Side-chain swaps in a minibinder against an Absicoccus SseB family protein

A phenylalanine at the start of a strand, surrounded by nonpolar side chains from the binder, marked the site on the target, an SseB family protein from Absicoccus. The starting design was a 70-residue minibinder. None of the binders described here was made or assayed, and their structures and changes in binding are all predictions.

Target sequence: MLRAVWLFFTRRVMSLTNQIQSYMQEPTKTKLADTLILLCQNSLWMPMTILPKSGIKKVPDELIKGDRSYIPLFTDRKEIKDAYYNEFFWVRVSLPDLVDQYDAFVIDPFTTNFVIEKDLIEVIRQSRKEE

Starting binder sequence: NDDDEWRRRPPRTPEEAALLAKYRKGLMEMFKEAGYDTDNLSPNIEFTDEEAARIKRRFRRVLNGEPDDD

The two are predicted to dock like this:
Amino acid sequence: MLRAVWLFFTRRVMSLTNQIQSYMQEPTKTKLADTLILLCQNSLWMPMTILPKSGIKKVPDELIKGDRSYIPLFTDRKEIKDAYYNEFFWVRVSLPDLVDQYDAFVIDPFTTNFVIEKDLIEVIRQSRKEE
Amino acid sequence: NDDDEWRRRPPRTPEEAALLAKYRKGLMEMFKEAGYDTDNLSPNIEFTDEEAARIKRRFRRVLNGEPDDD
């Protein structure tokens, strides 16, 4: 009884990471929609460095698959390898604020590996307009 | 061939990659000593001209192979 209540309570306060894991394991349209809503409602961690180009520029890291570059975003510190974590400054970002500047993202690339490209980015853009 | 692996953007040369890594590490230490929270930096942070000059000098010193003052 108490363990079941505890598990039920834990499930009701679902983390963003757990939601993404659930979608990746059993993809459905409903889980995708819930995942995107939760992603857009939460802060994500973005790796950044500072380079002295034409002034001082803050530059996110990029990961490559095939011919495309992706901005990595992380849901939790636990999803980040220690060596990678120690390479960068970290900024807290909102995905809806980034979709006009960048056209490809990967959420938790070292674990759940949820890729966001053209079609999903357009969904986020449209949802932002509707409030 | 497995194309599913994430790759970092290739460095120009292994030597340049090592210099950039050294620069990043030293910059991180400088910001921590100045009291910044490097694990939660403001996305809108702006630097004074003096801070910008210090960043530029550190980058140049690393590229020129100069030792830190330790």
């Amino acid at each position: 009884m108490l363990r079941a209540v505890w598990l039920f309570f834990t499930r009701r306060v679902m983390s963003l990471t757990n939601q993404i894991q659930s979608y990746m394991q059993e993809p459905t349209k409903t889980k995708l929609a819930d995942t995107l809503i939760l992603l857009c409602q939460n802060s994500l961690w973005m790796p950044m460095t500072i380079l002295p180009k034409s002034g001082i520029k803050k530059v996110p890291d990029e990961l490559i698959k095939g011919d495309r570059s992706y901005i990595p975003l992380f849901t939790d510190r636990k999803e980040i390898k220690d060596a990678y974590y120690n390479e960068f400054f970290w900024v807290r970002v909102s995905l809806p604020d980034l979709v006009d500047q960048y056209d490809a993202f990967v959420i938790d690339p070292f674990t759940t590996n949820f890729v966001i490209e053209k079609d999903l980015i357009e969904v986020i853009r449209q949802s932002r307009k509707e409030e | 061939n497995d194309d599913d692996e994430w790759r970092r953007r290739p460095p120009r040369t292994p030597e340049e990659a090592a210099l950039l890594a050294k620069y990043r590490k030293g910059l991180m230490e400088m910001f921590k000593e100045a009291g910044y929270d490097t694990d939660n930096l403001s996305p809108n942070i702006e630097f004074t001209d003096e801070e910008a000059a210090r960043i530029k000098r550190r980058f140049r010193r690393v590229l020129n192979g100069e030792p830190d003052d330790d």

The phenylalanine, target F89, lay against binder L27, M28 and F31 in the first helix and T38 and L41 in the following loop. The binder's second helix covered target I50, P52 and I56, while its N-terminal loop ran alongside the target strand carrying I64. Each trial was made from, and compared with, the parent sequence, meaning the best design up to that point.

Trial 1 swapped D to S at position 3, F to Y at position 31 and I to R at position 45. Binder D3 had grazed target K65, F31 had rested on I50 and F89, and I45 had lain against K58, hydrogen bonding to it through the backbone. The variant was predicted to bind far worse. It had no reliable modelled placement, so its contacts could not be read. A hydroxyl in a nonpolar patch, or an arginine beside target K58, may have been responsible.

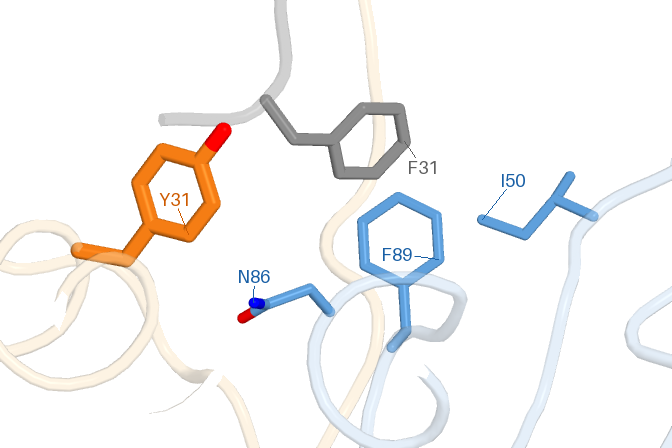
F to Y at position 31, overlaid on the parent pose near target I50, N86 and F89, with the old side chain gray, the new one orange and target residues blue. Dashes in these pictures mark polar contacts in a single prediction; only those that persist from model to model count as bonds in the text.

Trial 2 combined E to D at position 5, R to V at position 7 and F to Y at position 31. Binder E5 had brushed target I64, whereas R7 had leaned on I64, paired backbones with it and hydrogen bonded to the G66 backbone. This design was also predicted to bind far worse, with no dependable pose. The recurring tyrosine was a suspect, although valine's inability to bond as arginine had could equally have mattered.

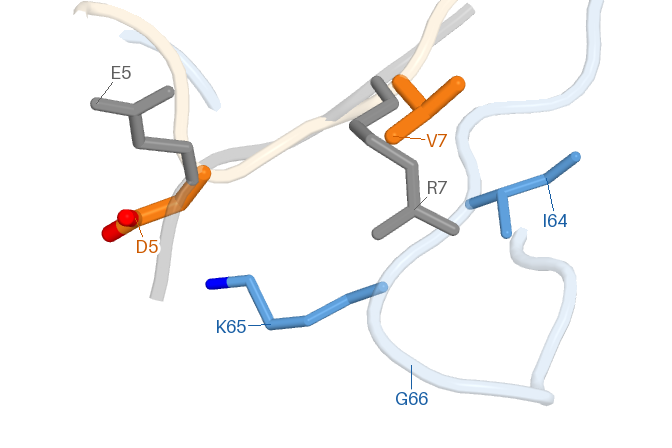
R to V at position 7 and E to D at position 5, with target I64, K65 and G66.

In trial 3 the swaps were D to K at position 3, R to W at position 24 and I to D at position 45. Binder R24, in the first helix, had formed a salt bridge with target E87 and touched F88; the other positions had faced K65 and K58. Binding was predicted to be far worse, and no clear complex emerged. Trading a charge pair for a bulky ring was a plausible cause, though it was not isolated.

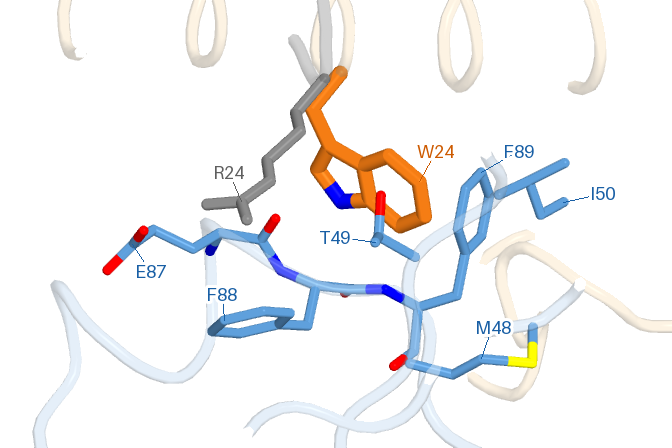
R to W at position 24, overlaid on the parent pose near target T49, I50, E87 and F88.

Trial 4 changed R to H at position 7 and S to R at position 42. These loop residues had respectively engaged target I64 and G66 and skimmed V91. The pair was predicted to bind far worse and left the binder's position uncertain. Histidine may have been too short to reach the G66 backbone, or the new arginine too large for the space beside V91.

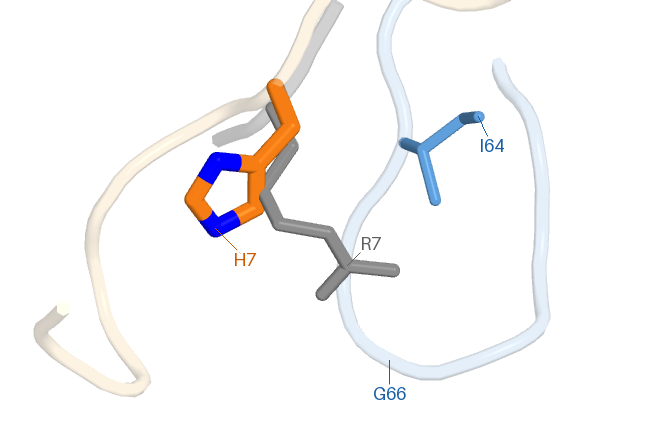
R to H at position 7, with target I64 and G66.

Trial 5 made the swaps W to M at position 6 and L to S at position 27. Binder W6 had nestled among target L63, I64, K65, Y70, V106, P109 and V115 and hydrogen bonded to N113, while L27 had covered I50 and F89. The result was predicted to bind far worse and could not be placed reliably. Both swaps probably gave up nonpolar contact, and methionine cannot donate tryptophan's side-chain hydrogen bond.

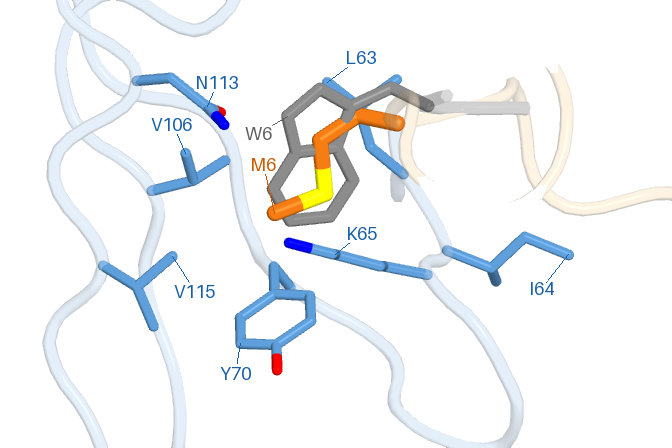
W to M at position 6, with target L63, Y70, V106, N113 and V115.

Trial 6 joined W to M at position 6 with A to I at position 52 and K to L at position 56. In the second helix, binder A52 had met target I56, and binder K56 had met target P52 and I56. This variant was predicted to bind worse, again without a trustworthy pose. The shared loss of tryptophan suggested that its pocket needed the ring, and the milder decline hinted that serine at position 27 had added to the damage in trial 5.

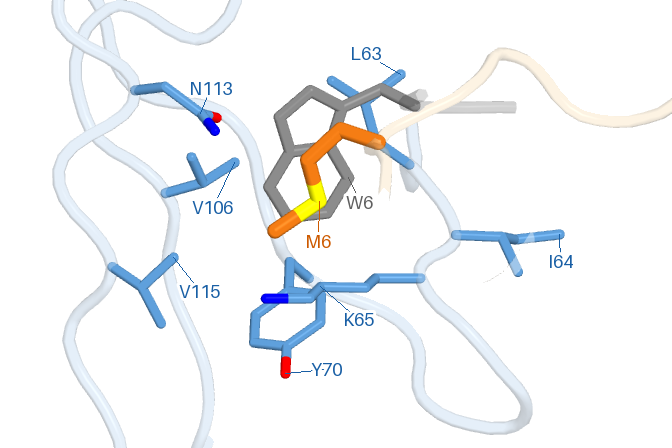
W to M at position 6, among target L63, I64, K65, Y70 and N113.

Trial 7 introduced F to N at position 31, N to L at position 40 and P to I at position 43. Binder F31 had covered target I50 and F89, N40 had touched W45 and paired backbones with W90, and the P43 backbone had bonded to K58. Far worse binding was predicted, with no settled arrangement. Asparagine probably suited the nonpolar patch poorly, and the other swaps may have reshaped the loop.

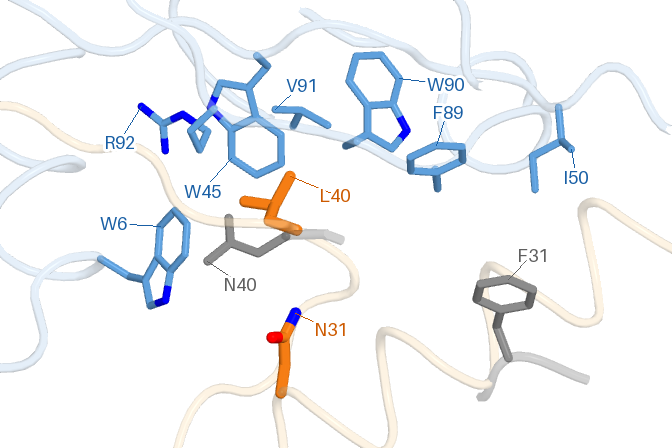
N to L at position 40 and F to N at position 31, with target W45, I50, F89 and W90.

Trial 8 swapped E to W at position 5, L to R at position 27 and I to R at position 55. Binder E5 had lain at the edge of target I64, while L27 and I55 had shared target I50 and reached F89 and I56, respectively. The design was predicted to bind far worse. Its pose was unresolved, but burying charged arginines against these hydrophobic residues would be expected to carry a heavy cost.

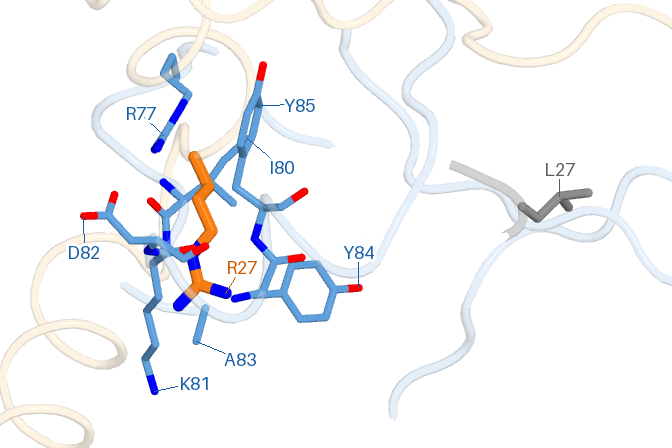
L to R at position 27, overlaid on the parent pose, with target residues including R77, I80, Y84 and Y85.

In trial 9 the swaps were D to W at position 3, R to A at position 24 and D to F at position 39. Binder D3 had been near target K65, R24 had paired with E87, and D39 had touched and hydrogen bonded to Y85. This combination was predicted to bind far worse and gave no credible complex. Neither alanine nor phenylalanine could supply the former polar side-chain interactions, which may explain the decline.

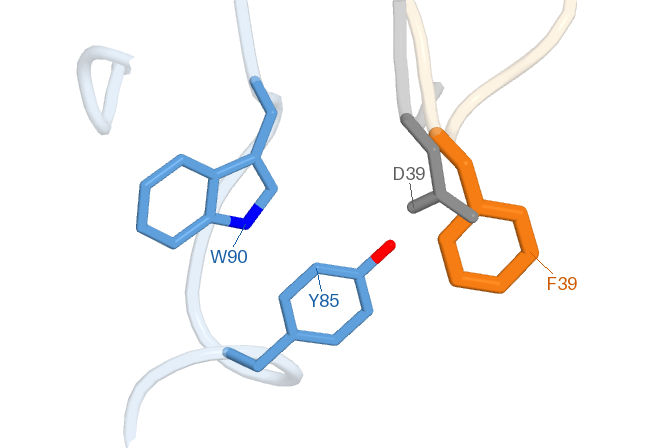
D to F at position 39, overlaid on the parent pose near target Y85 and W90.

Trial 10 changed R to M at position 8, R to E at position 9 and I to A at position 55. Binder R8 had formed salt bridges with target D61 and E87 and lain against Y84 and F88; R9 had touched I64, and I55 had covered I50 and I56. The variant was predicted to bind far worse, with its placement in doubt. Removing positive charge near target D61 and E62 was one possible cause, and shrinking the nonpolar side chain at position 55 was another.

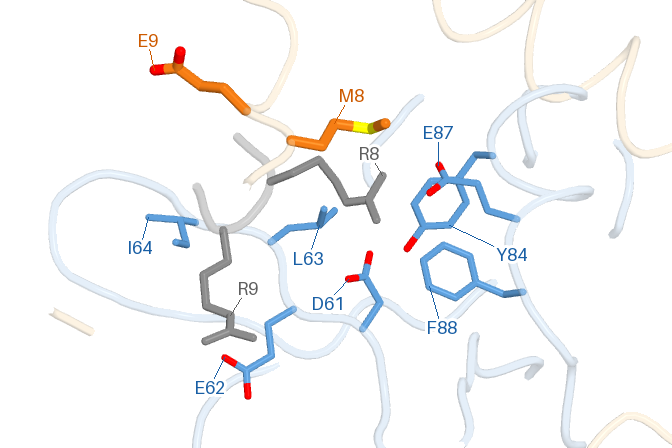
R to M at position 8 and R to E at position 9, overlaid on the parent pose near target D61, E62, I64 and E87.

Trial 11 changed R to S at position 8, R to K at position 9 and F to L at position 31. The arginines had engaged target D61, I64 and E87, among others, and the phenylalanine had spanned I50 and F89. This design was predicted to bind better and became the parent sequence. S8 only skimmed target D61 through I64, but K9 kept the I64 contact and gained a salt bridge and backbone pairing with E62. L31 stayed on F89, while binder M28 gained contact with E87 and L27 lost contact with F89. The grip on E62 may have outweighed the lost R8 salt bridges, although no swap was tested alone.

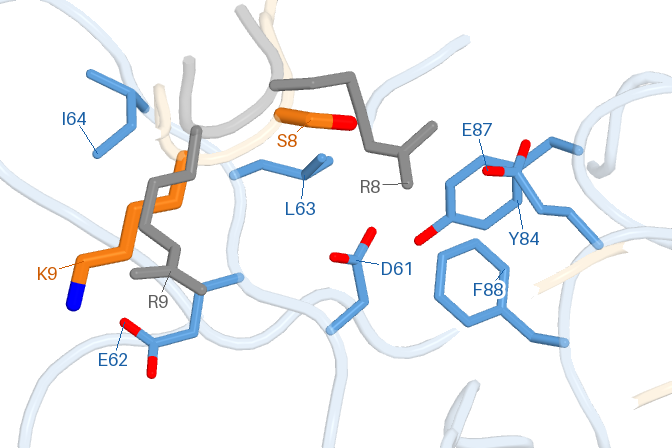
R to S at position 8 and R to K at position 9, with target D61, E62, I64 and E87.

Trial 12 paired K to N at position 9 with F to Y at position 47. Binder K9 had held target E62 and I64, and loop residue F47 had sat against I50, I56 and K58. Binding was predicted to be far worse, and the contacts could not be assigned. Asparagine lacked the charge for the salt bridge, and the tyrosine hydroxyl may have been hard to accommodate among the isoleucines.

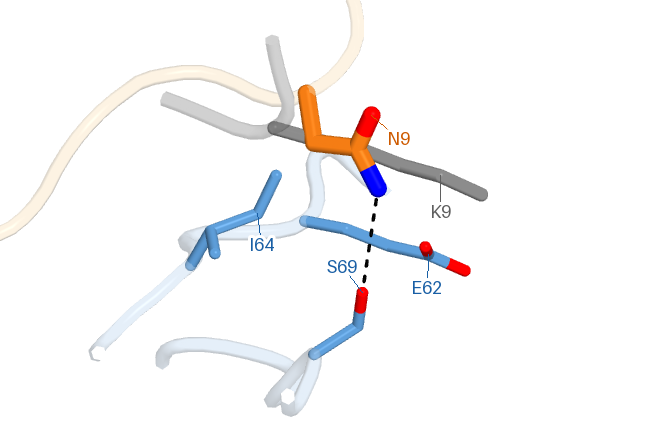
K to N at position 9, with target E62, I64 and S69.

Trial 13 swapped M to K at position 28 and I to V at position 45. Binder M28 had rested on target E87, F88 and F89, and the I45 backbone had bonded to K58. Predicted to bind better, this variant was carried forward as the parent sequence. K28 hydrogen bonded to the backbones of target Y85 and F88 and lay along N86 and F88, while V45 preserved the bond to K58. Lysine probably helped by offering an amine to backbone carbonyls, though valine may also have contributed.

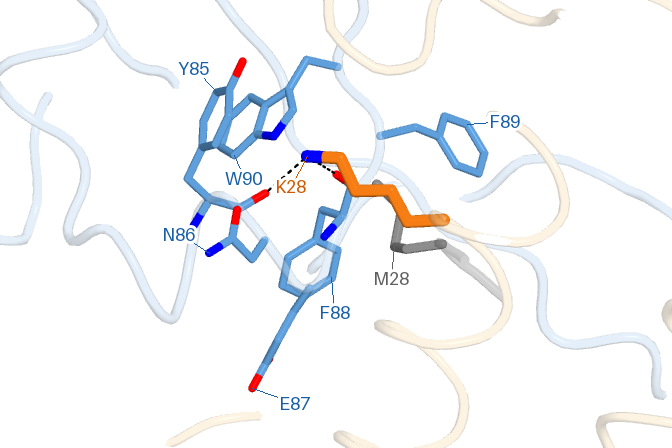
M to K at position 28, with target Y85 through W90.

Trial 14 introduced L to Y at position 20 and A to M at position 52. Binder L20, in the first helix, had scarcely reached target L51, and A52 had touched I56. The design was predicted to bind about as well as the parent sequence, which was retained. Y20 settled against L51 and M52 against I56, but binder F47 and I55 both lost contact with I56. The gains and losses seemed to cancel.

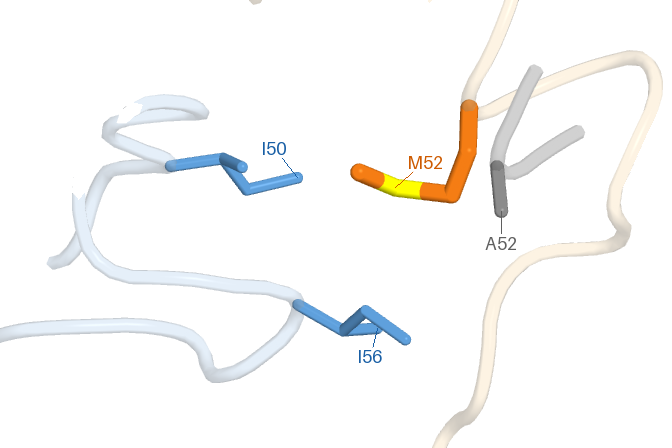
A to M at position 52, with target I50 and I56.

Trial 15 combined P to G at position 11, K to R at position 25 and K to E at position 56. Binder P11 had made no lasting contact, K25 had touched target E87, and K56 had touched target I56. Predicted binding was essentially unchanged, and the swaps were not kept. G11 stayed clear of the target, R25 remained on E87, E56 lay against P52 and I56, and binder R7 regained contact with I64. The tolerated charge reversal suggested that position 56 acted mainly through its carbon chain.

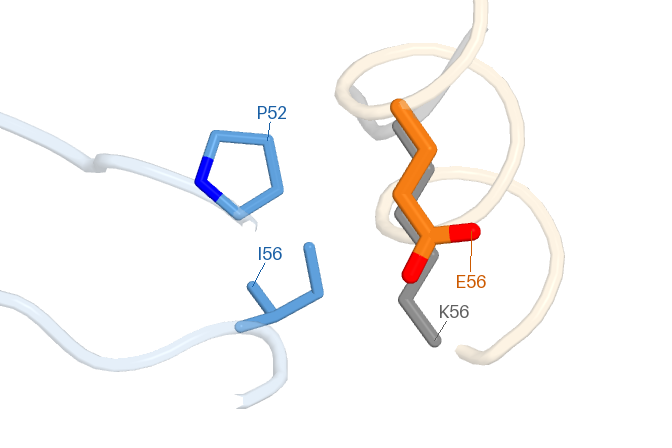
K to E at binder position 56, with target P52 and I56.

Trial 16 changed N to D at position 44 and D to P at position 68, both loop positions without persistent target contact. The variant was predicted to bind better and replaced the parent sequence. Neither new residue engaged the target steadily, so the contacts did not explain the gain.

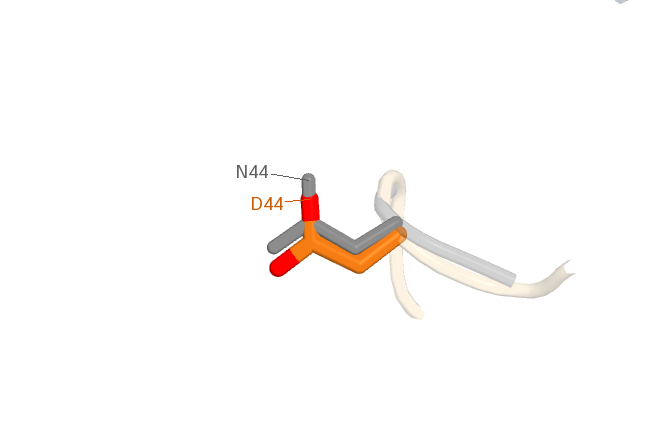
N to D at position 44, with no target residue near enough to be drawn.

Trial 17 swapped R to E at position 24 and K to Q at position 25. Binder R24 had lain against target T49, E87 and F88 and formed its salt bridge with E87, while K25 had grazed N86 and E87. This design was predicted to bind far worse. E24 hydrogen bonded to T49 but put a negative charge beside E87, and Q25 made no steady contact. Binder L27 shifted from I50 to F89 and K28 from N86 to F89, while P43 lost its bond to K58 and V45 came to rest against that lysine. Repulsion in place of the salt bridge was the likeliest cause, consistent with the declines in trials 3 and 9, which also removed R24.

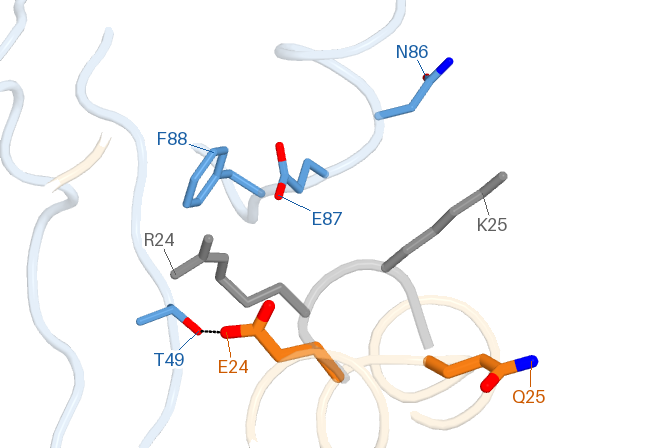
R to E at position 24 and K to Q at position 25, with target T49, N86, E87 and F88.

The best design overall came from trial 16 and carried S8, K9, K28, L31, D44, V45 and P68. It was predicted to bind far better than the starting design, with a confidently modelled interface.

Final binder sequence: NDDDEWRSKPPRTPEEAALLAKYRKGLKEMLKEAGYDTDNLSPDVEFTDEEAARIKRRFRRVLNGEPPDD

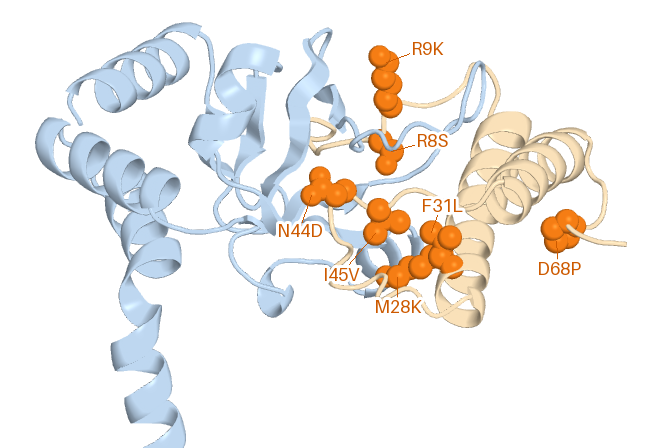
The final complex, with the target pale blue, the binder pale orange and the side chains that differ from the start as orange spheres.

Because the swaps came in groups, the preferences at single positions remained inferences. In the N-terminal loop, the predictions favored tryptophan at position 6 for the pocket around target Y70 and N113, arginine at position 7 along I64, and lysine at position 9 opposite E62. In the first helix they favored arginine at position 24 for target E87, lysine at position 28 for the Y85 and F88 backbones, and leucines at positions 27 and 31 for I50 and F89. Nonpolar binder F47 and I55 covered target I50 and I56, while the central loop bonded through its backbone to W90 and K58. The predictions disfavored designs that put polar or charged groups at positions 27, 31, 47 or 55, placed a charge at position 45, replaced W6 or R7, or removed the positive charges facing target E62 and E87.